Designing a nanobody against a DUF4232 protein

How does a binder grip a shallow surface that is part greasy and part polar? On this DUF4232 domain-containing protein from Microbacteriaceae, the site spans strands and neighboring loops, mixing hydrophobic side chains with acidic ones and backbone groups. Covering the greasy parts is generally favorable, but any polar group buried along the way needs a partner. Every structure and effect described here comes from computer prediction, not measurement.

Target sequence: MAAVTGSRAARLDAAAENARANGHTLGSVPDPDVPVTPPPTIAPAAAEPAADWCTPDQAALLLGDSDAAMGHRTLSIQAMNFTDSPCTLSGYPDLAFADESGSALDVTLVPGGTFMTTDEGPVPIVVPAGGYAIARLGWGAMATADVPTTYTLYAALYPGLVRGSWPSTLDIVAGGEVSVTAWSLTDASPDPQP

Starting nanobody: QVQLQESGGGLVQAGGSLRLSCAASGSILDFQFMGWYRQAPGKQRELVAVIFNGRTRYADSVKGRFTISRDNAKNTVYLQMDSLRPEDTAVYYCNAIPYMKVSEQYWGQGTQVTVSS

The predicted pose of the binder on its target:
Amino acid sequence: MAAVTGSRAARLDAAAENARANGHTLGSVPDPDVPVTPPPTIAPAAAEPAADWCTPDQAALLLGDSDAAMGHRTLSIQAMNFTDSPCTLSGYPDLAFADESGSALDVTLVPGGTFMTTDEGPVPIVVPAGGYAIARLGWGAMATADVPTTYTLYAALYPGLVRGSWPSTLDIVAGGEVSVTAWSLTDASPDPQP
Amino acid sequence: QVQLQESGGGLVQAGGSLRLSCAASGSILDFQFMGWYRQAPGKQRELVAVIFNGRTRYADSVKGRFTISRDNAKNTVYLQMDSLRPEDTAVYYCNAIPYMKVSEQYWGQGTQVTVSS
């Protein structure tokens, strides 16, 4: 694969030419006769959020670091409180996955940790001003030949919020299983957790 | 690796306008979060405006007067500041967070904005 440098537009142009050289087009041109069924923009919530829960006006959901070892993958997801006031998170992030065409992948999310992640369980945490909460995805490498894989991650702080979308190429396919940990505080600050 | 350069600050009369720019340069220029914060003398740094994942958010004190926008092709974020007030006087800092590298947050040097009455 040719190295891509420069602007986002230049990277897309280079990737498109490389795909043609290998007998396909970047992003698979949608067939207008095949419907695209994206993930729902909002997942149902079991209960109303508490008044002190972080909202999208207070915390940004950000894709964090990834890791891989022994055929296992992880991806961290952070909720950064960009405001001057603390807010509370509890439970698990809301997640969905889509393939290159934008169609939803039927992926099973399992609360809990893996050998590479630890789940502290869904307890309320207070995210300080300028602070972060973290959740981690964990999954085993999936066979992806000739099957659609993940190209877009949809996520929200918790169910009931409008999901954002991130370009994210992951070896997660339909029928796959992904473990997810609850929100916990990161130890990036010198101050102890409350 | 990544450098952020603010520009567009200066002295302006109350009721006037300024446009701040923050240009990113370096080896990684794909950002999931960009924002503006400000710090007045003797005060803590405070939120002004942020843009992430297709959304914008503003501090209450600037809503309706300030507009954040970005140009992905130029790797630049802007802050259009209208109806400026003396209490907007501060050093304005740009902040950016790359995709998949949240531990690598970047800050600019700051640009002074002074609003005279």
């Amino acid at each position: 694969m040719a190295a891509v440098t420069g602007s986002r537009a230049a990277r897309l142009d280079a990737a498109a030419e490389n795909a043609r050289a290998n007998g396909h087009t970047l992003g698979s041109v949608p067939d207008p006769d095949v419907p695209v069924t994206p993930p729902p923009t909002i997942a149902p919530a079991a209960a109303e959020p508490a008044a002190d829960w972080c909202t999208p006006d207070q915390a940004a959901l950000l894709l964090g670091d990834s890791d891989a070892a022994m055929g296992h993958r992880t991806l961290s997801i952070q909720a950064m409180n960009f405001t001057d006031s603390p807010c509370t998170l509890s439970g698990y992030p809301d997640l969905a996955f889509a393939d290159e065409s934008g169609s939803a992948l039927d992926v099973t999310l399992v609360p809990g940790g893996t050998f590479m992640t630890t789940d502290e369980g869904p307890v309320p945490i207070v995210v300080p001003a300028g602070g972060y909460a973290i959740a981690r995805l964990g999954w085993g490498a999936m066979a992806t030949a000739d099957v659609p894989t993940t190209y877009t991650l949809y996520a929200a702080l918790y169910p009931g919020l409008v999901r954002g979308s991130w370009p994210s190429t992951l070896d997660i396919v339909a029928g796959g299983e992904v473990s997810v940990t609850a929100w916990s505080l990161t130890d990036a600050s010198p101050d102890p957790q409350p | 690796q990544v450098q952020l350069q603010e520009s567009g600050g200066g002295l302006v009369q109350a009721g006037g306008s300024l446009r701040l720019s923050c240009a990113a340069s370096g080896s990684i220029l794909d950002f999931q979060f960009m924002g503006w914060y400000r710090q007045a003398p003797g005060k803590q740094r405070e939120l002004v405006a942020v843009i992430f994942n297709g959304r914008t958010r503003y501090a209450d004190s600037v809503k309706g007067r300030f507009t954040i926008s970005r140009d992905n092709a130029k790797n630049t974020v802007y802050l259009q500041m209208d109806s400026l007030r003396p209490e907007d006087t501060a050093v304005y800092y740009c902040n950016a967070i790359p995709y998949m590298k949240v531990s690598e947050q970047y800050w600019g040097q700051g640009t002074q904005v002074t609003v005279s009455s």

Residues are numbered sequentially along each chain, not by an antibody scheme. All changes are in the nanobody, whose binding loops are CDR1, CDR2 and CDR3. Each mutant is made from, and compared with, the best design so far, called the parent sequence.

What do F33L and R57K do together? Phe33 in CDR1 rests on target Ala60, Leu62, Met80 and Phe82. Arg57 in CDR2 touches target Phe82 and forms a salt bridge with target Asp57.

Result: The mutant is expected to be a far weaker binder, and it has no reliable predicted placement. Lysine keeps the charge, so suspicion falls on leucine covering less of the hydrophobic patch, though neither change is tested alone.

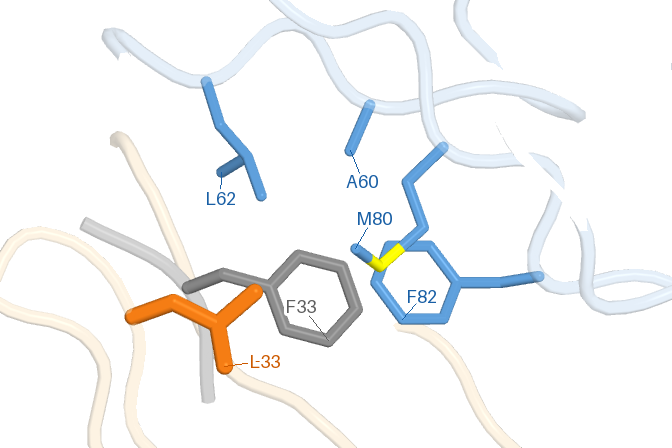
F33L beside target Ala60, Leu62, Met80 and Phe82, with the old side chain gray, the new one orange and target residues blue. Only one of the repeated predictions is pictured each time, with dashes for its possible hydrogen bonds; some don't hold up in repeat predictions, and the text doesn't count them.

How does the trio F33I, F52I and S103I fare? Phe33 and the CDR2 residue Phe52 both contact target Ala60 and Phe82, while Ser103 in CDR3 only grazes target Asp65.

Result: Predicted binding is much weaker, and the docking becomes uncertain. Isoleucine is hydrophobic too, but its branched shape may be a poor substitute for two flat rings.

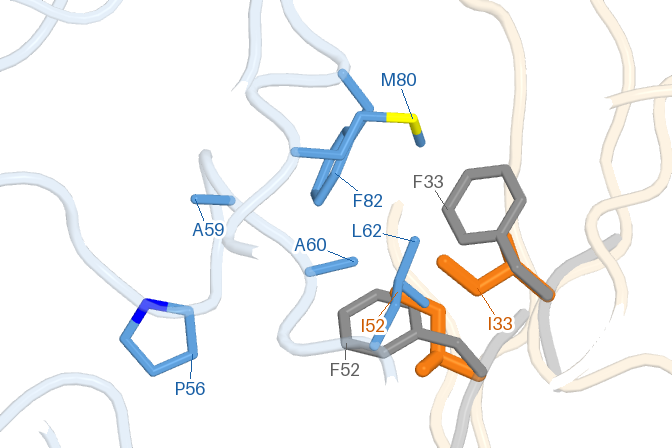
F33I and F52I, overlaid on the parent's pose, near target Ala60, Leu62, Met80 and Phe82.

What happens with F33N and R57L? These replace the ring on the target's hydrophobic patch and the arginine paired with target Asp57.

Result: A far weaker binder is expected, with no dependable pose. Asparagine would put a polar amide against greasy side chains, and leucine cannot form the salt bridge. Either could contribute.

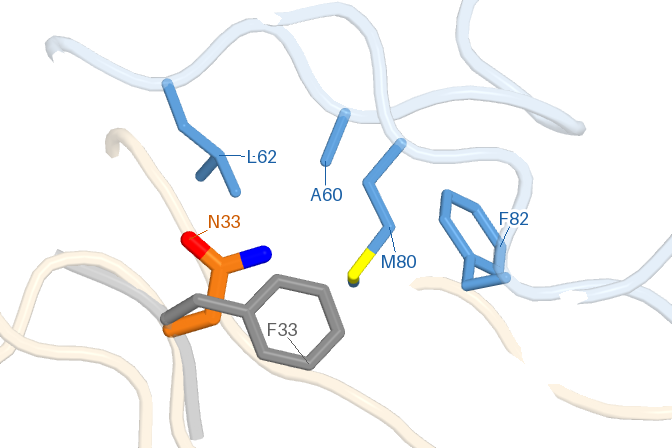
F33N, overlaid on the parent's pose, with target Ala60, Leu62, Met80 and Phe82.

Where do F52Y and K101F lead? Phe52 lies against target Ala60 and Phe82, and Lys101 in CDR3 brushes target Leu63, Gly64 and Asp65.

Result: This mutant is also expected to bind far more weakly, and its position on the target is unresolved. The added hydroxyl might need a partner, or phenylalanine might suit the area near target Asp65 poorly. This pair cannot tell us which.

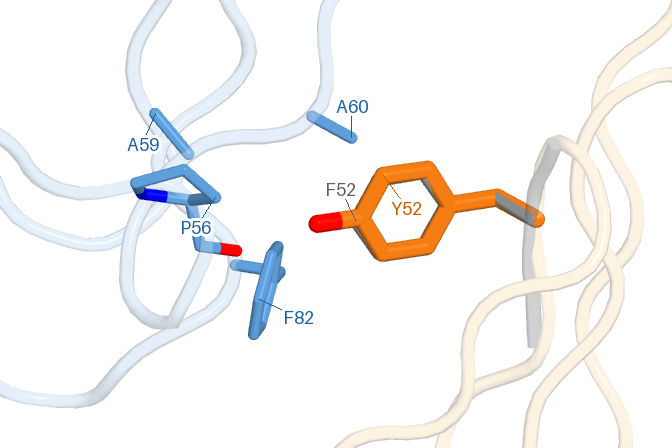
F52Y, overlaid on the parent's pose, near target Pro56, Ala59, Ala60 and Phe82.

What is the effect of Q32S with R57W? Gln32 in CDR1 touches target Leu62 and hydrogen-bonds to the backbone of target Leu63. Arg57 meets target Asp57 and Phe82.

Result: Expected binding falls sharply, leaving no clear arrangement of the two proteins. Serine may be too short to reach the backbone, and tryptophan may crowd the target's loops.

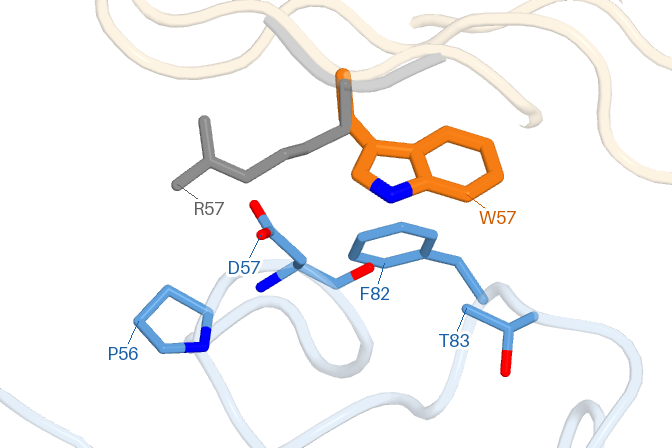
R57W, overlaid on the parent's pose, beside target Pro56, Asp57, Phe82 and Thr83.

How about F52L, N53Q and S103V? In CDR2, Phe52 contacts target Ala60 and Phe82, and Asn53 leans on target Trp166. Ser103 skims target Asp65.

Result: The prediction is for a much weaker binder that cannot be placed with confidence. Losing the ring at 52 is a plausible cause, although the longer amide at 53 or the valine could also matter.

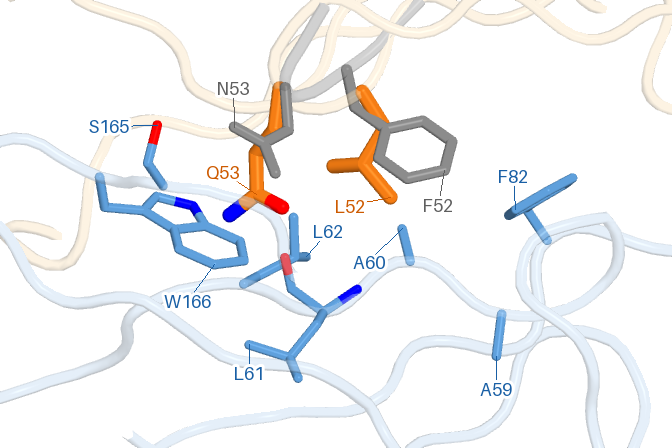
F52L and N53Q, overlaid on the parent's pose, among target Ala60, Phe82, Ser165 and Trp166.

What follows from D30P and Y99Q? Asp30 in CDR1 has no consistent contact with the target, while Tyr99 in CDR3 lies against target Trp166 and Pro167.

Result: The mutant is expected to be a far weaker binder. Pro30 likewise makes no steady contact. Gln99 touches target Leu63 and hydrogen-bonds to the backbone of target Pro167, but no longer rests on target Trp166. The new bond probably does not repay the lost aromatic packing, though proline may also distort CDR1.

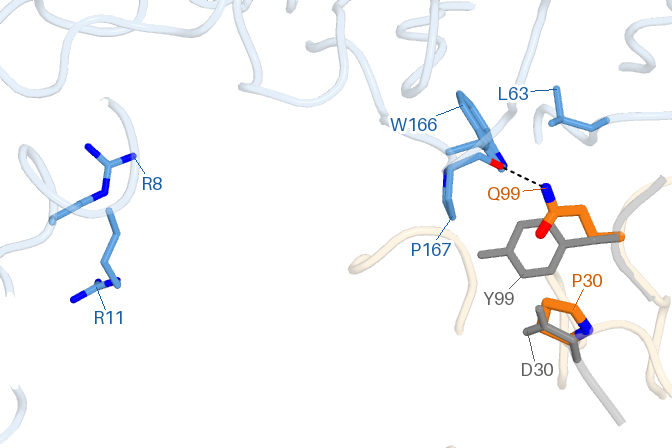
Y99Q and D30P, shown with target Arg8, Arg11, Leu63, Trp166 and Pro167.

What do R57P and K101R bring? Arg57 has its salt bridge to target Asp57 and its contact with target Phe82. Lys101 lightly touches target Leu63, Gly64 and Asp65.

Result: A stronger binder is expected, and both changes enter the parent sequence. Pro57 still touches target Asp57 and Phe82, so that salt bridge is dispensable here. Arg101 only grazes target Leu63 and Asp65, while the binder's Tyr99 gains a contact with target Leu63. Proline may stiffen the end of CDR2, but the credit cannot be divided between the changes.

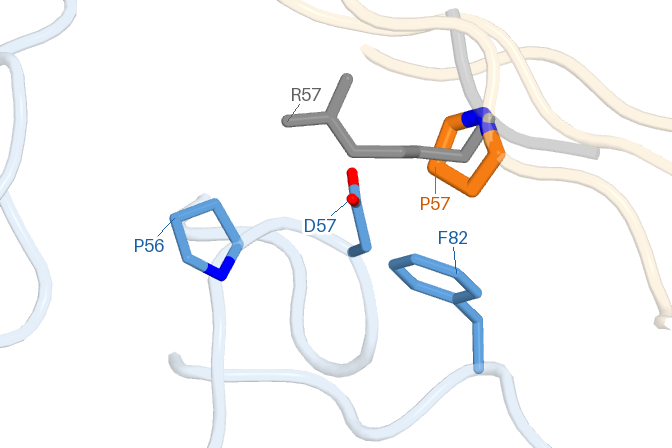
R57P beside target Pro56, Asp57 and Phe82.

How do V50N, P57I and V102T combine? Val50 in CDR2 and Pro57 both touch target Phe82, with Pro57 also meeting target Asp57. Val102 in CDR3 sits on target Leu62, Gly64 and Gln78.

Result: Binding is predicted to be far weaker, with no trustworthy pose. Two hydrophobic contacts turn polar, which probably makes them costlier to bury, and any rigidity from proline is lost too.

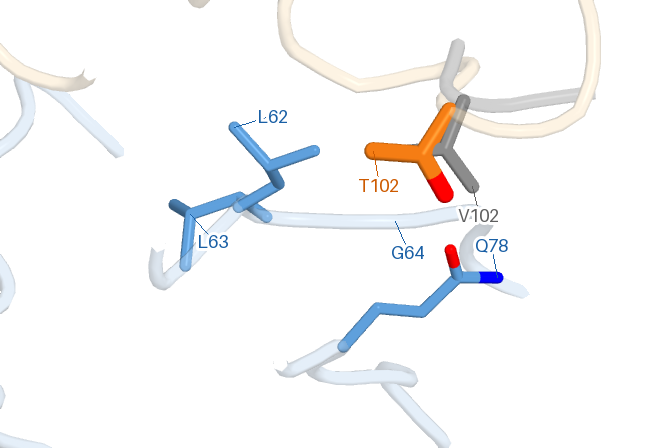
V102T, overlaid on the parent's pose, near target Leu62, Leu63, Gly64 and Gln78.

What about F33L with P57R? Phe33 covers target Ala60, Leu62, Met80 and Phe82, and Pro57, next to target Asp57 and Phe82, reverts to its original arginine.

Result: This is expected to be a much weaker binder, again of uncertain placement. The starting design docks with Arg57, so the smaller side chain at 33 is the likelier cause.

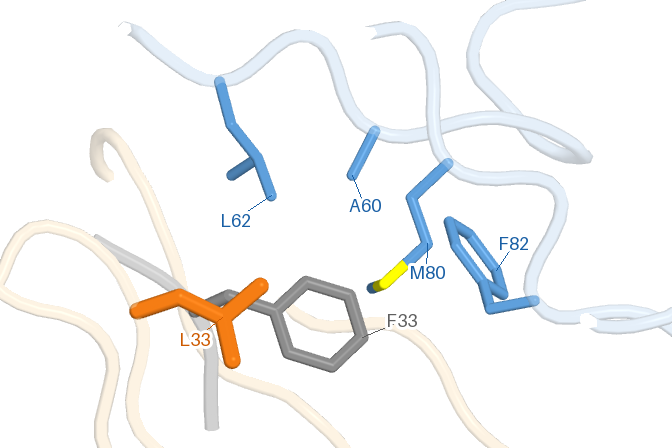
F33L among target Ala60, Leu62, Met80 and Phe82.

What comes of R101F and V102D? Arg101 sits at the fringe by target Leu63 and Asp65, while Val102 contacts target Leu62, Gly64 and Gln78.

Result: Predicted binding drops steeply, and no convincing complex emerges. Aspartate would press a charge against target Leu62, not far from target Asp65. Phenylalanine at 101 has also now appeared in two much weaker mutants, so it remains a suspect.

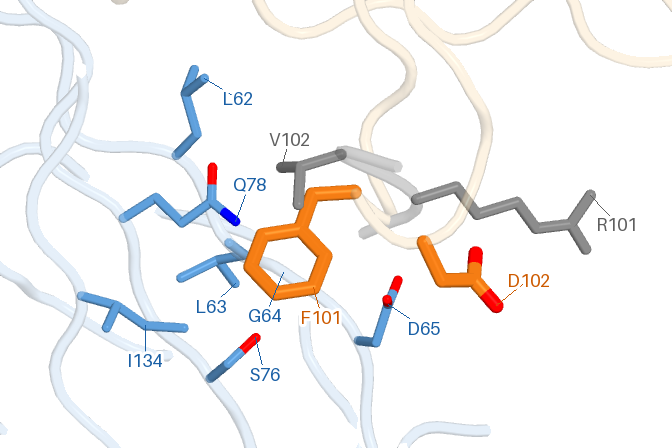
R101F and V102D, overlaid on the parent's pose, near target Leu62, Gly64, Asp65 and Gln78.

How does the design respond to F33L, P57Y and V102L? Phe33 and Val102 share target Leu62, and Pro57 lies against target Asp57 and Phe82.

Result: The expectation is a far weaker binder with no settled pose. Every mutant carrying F33L has fared this way, so this one says little about the larger side chains at 57 and 102.

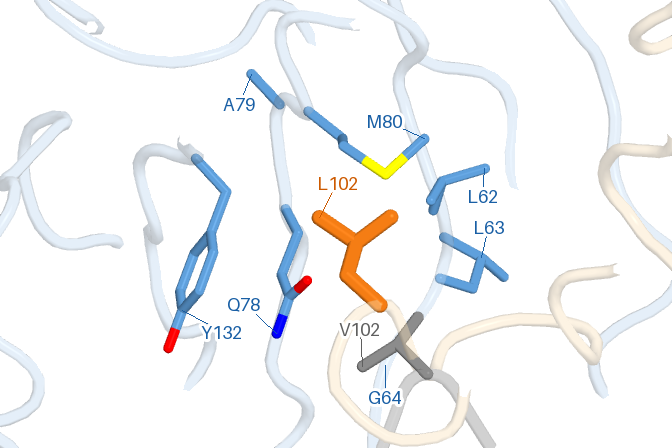
V102L, overlaid on the parent's pose, with target Leu62, Gln78, Met80 and Tyr132.

What do F52Y, R55T and S103E do? Phe52 rests on target Ala60 and Phe82. Arg55 in CDR2 touches target Pro56 and forms a salt bridge with target Asp57, and Ser103 grazes target Asp65.

Result: The mutant is expected to be a stronger binder, and all three changes join the parent sequence. Tyr52 keeps the ring's contacts and adds hydrogen bonds to the backbone of target Pro56 and Ala59. Thr55 only brushes target Pro56 and Asp57, and Glu103 has no steady contact. The binder's Val102 trades target Gly64 for target Tyr132, to which its Gln105 hydrogen-bonds.

The well-partnered hydroxyl is an attractive explanation, but it is not isolated. F52Y earlier accompanied a large predicted loss, so K101F or the different surrounding residues probably accounted for that result.

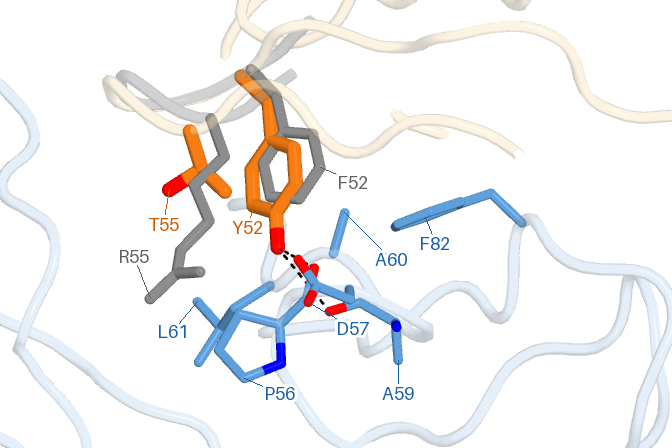
F52Y and R55T near target Pro56, Asp57, Ala59, Ala60 and Phe82.

What happens with Y52E, N53F and R101S? Tyr52 combines ring packing with bonds to the target backbone. Asn53 now touches target Gly164 and Trp166 and hydrogen-bonds to the backbone of target Ser165. Arg101 skims target Leu63 and Asp65.

Result: Much weaker binding is expected, and the pose is ill defined. Glutamate has no ring and cannot donate a hydrogen bond to a backbone carbonyl, while phenylalanine lacks the amide of Asn53. CDR2 may thus lose two footholds.

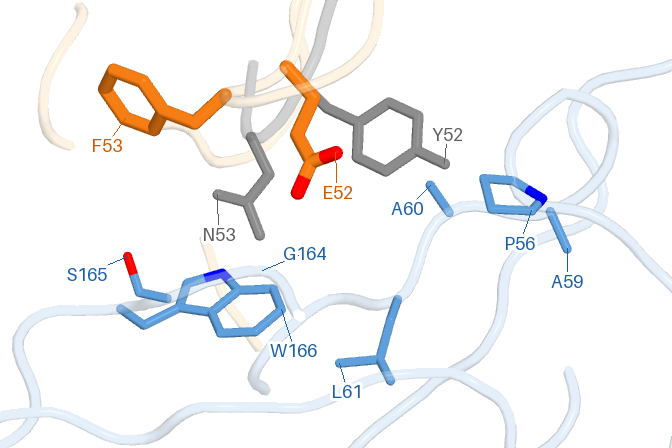
Y52E and N53F, overlaid on the parent's pose, among target Pro56, Ala59, Ala60, Ser165 and Trp166.

Where do Y52D, Y99W and M100L take the design? Tyr52 meets target Pro56, Ala59, Ala60 and Phe82, and Tyr99 meets target Trp166 and Pro167. Met100 in CDR3 contacts target Leu63 and Leu75, and its backbone hydrogen-bonds to that of target Leu63.

Result: The mutant is expected to be a far weaker binder and has no credible docked position. A short acid in place of the ring at 52 seems the harshest change, so the two milder CDR3 changes cannot be judged.

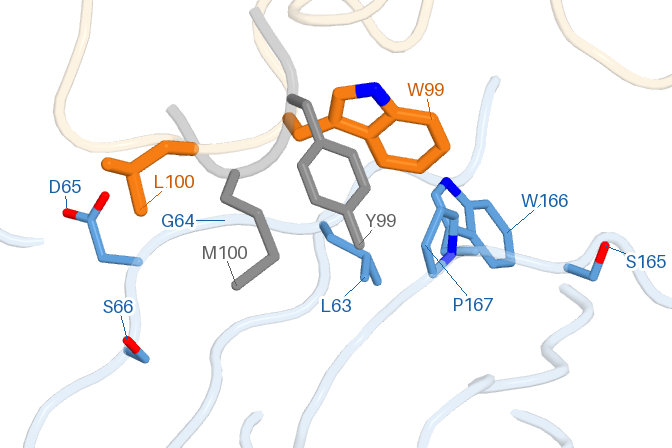
M100L and Y99W, overlaid on the parent's pose, near target Leu63, Gly64, Trp166 and Pro167.

What is the effect of Q32H and V50G? Gln32 touches target Leu62 and bonds to the backbone of target Leu63, while Val50 helps cover target Phe82.

Result: A far weaker binder is expected, without a reliable pose. Histidine may not reproduce the amide's hydrogen-bond geometry, and glycine could leave a gap and loosen CDR2.

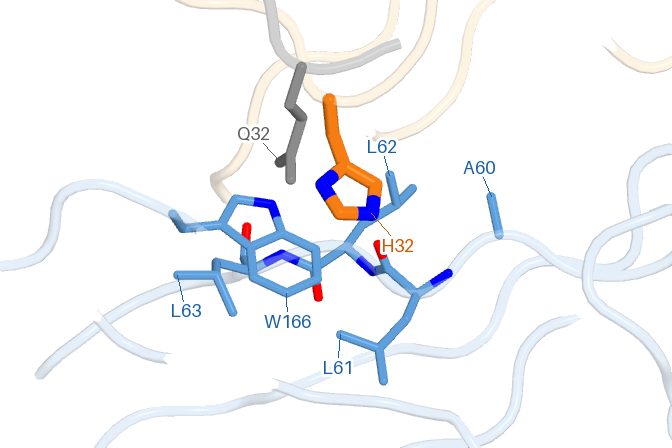
Q32H, overlaid on the parent's pose, near target Leu62, Leu63 and Trp166.

The best design overall carries F52Y, R55T, R57P, K101R and S103E. It is expected to be a far stronger binder than the starting nanobody, and its interface is predicted with confidence.

Final nanobody: QVQLQESGGGLVQAGGSLRLSCAASGSILDFQFMGWYRQAPGKQRELVAVIYNGTTPYADSVKGRFTISRDNAKNTVYLQMDSLRPEDTAVYYCNAIPYMRVEEQYWGQGTQVTVSS

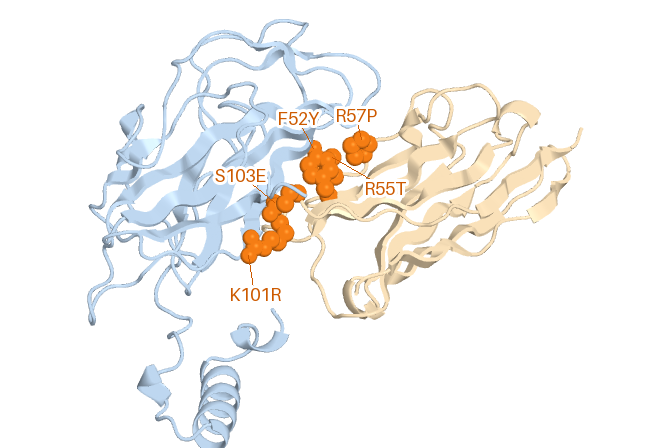
The whole final complex, with the target pale blue, the binder pale orange and side chains that differ from the start as orange spheres.

What does this target want from a binder? The predictions favor close hydrophobic coverage of target Ala60, Leu62, Met80 and Phe82. In the nanobody, that means phenylalanine at 33 and an aromatic ring at 52, supported by framework Leu47 and by Val50, Pro57, Ile97 and Val102. Aromatic Tyr99 covers target Trp166 and Pro167.

Around this core, the predictions favor hydrogen bonds to the target backbone, from the amides of Gln32 and Asn53, the hydroxyl of Tyr52 and the main chain of Met100. The binder's Gln105 adds a bond to target Tyr132. Salt bridges to target Asp57 appear optional, since the best design gives up both arginines that made them.

The predictions argue against removing the rings at 33, 52 and 99, putting polar or charged groups at 50 and 102, and using phenylalanine at 101. Because changes always came in groups, each preference is an inference, best supported at positions 33 and 52.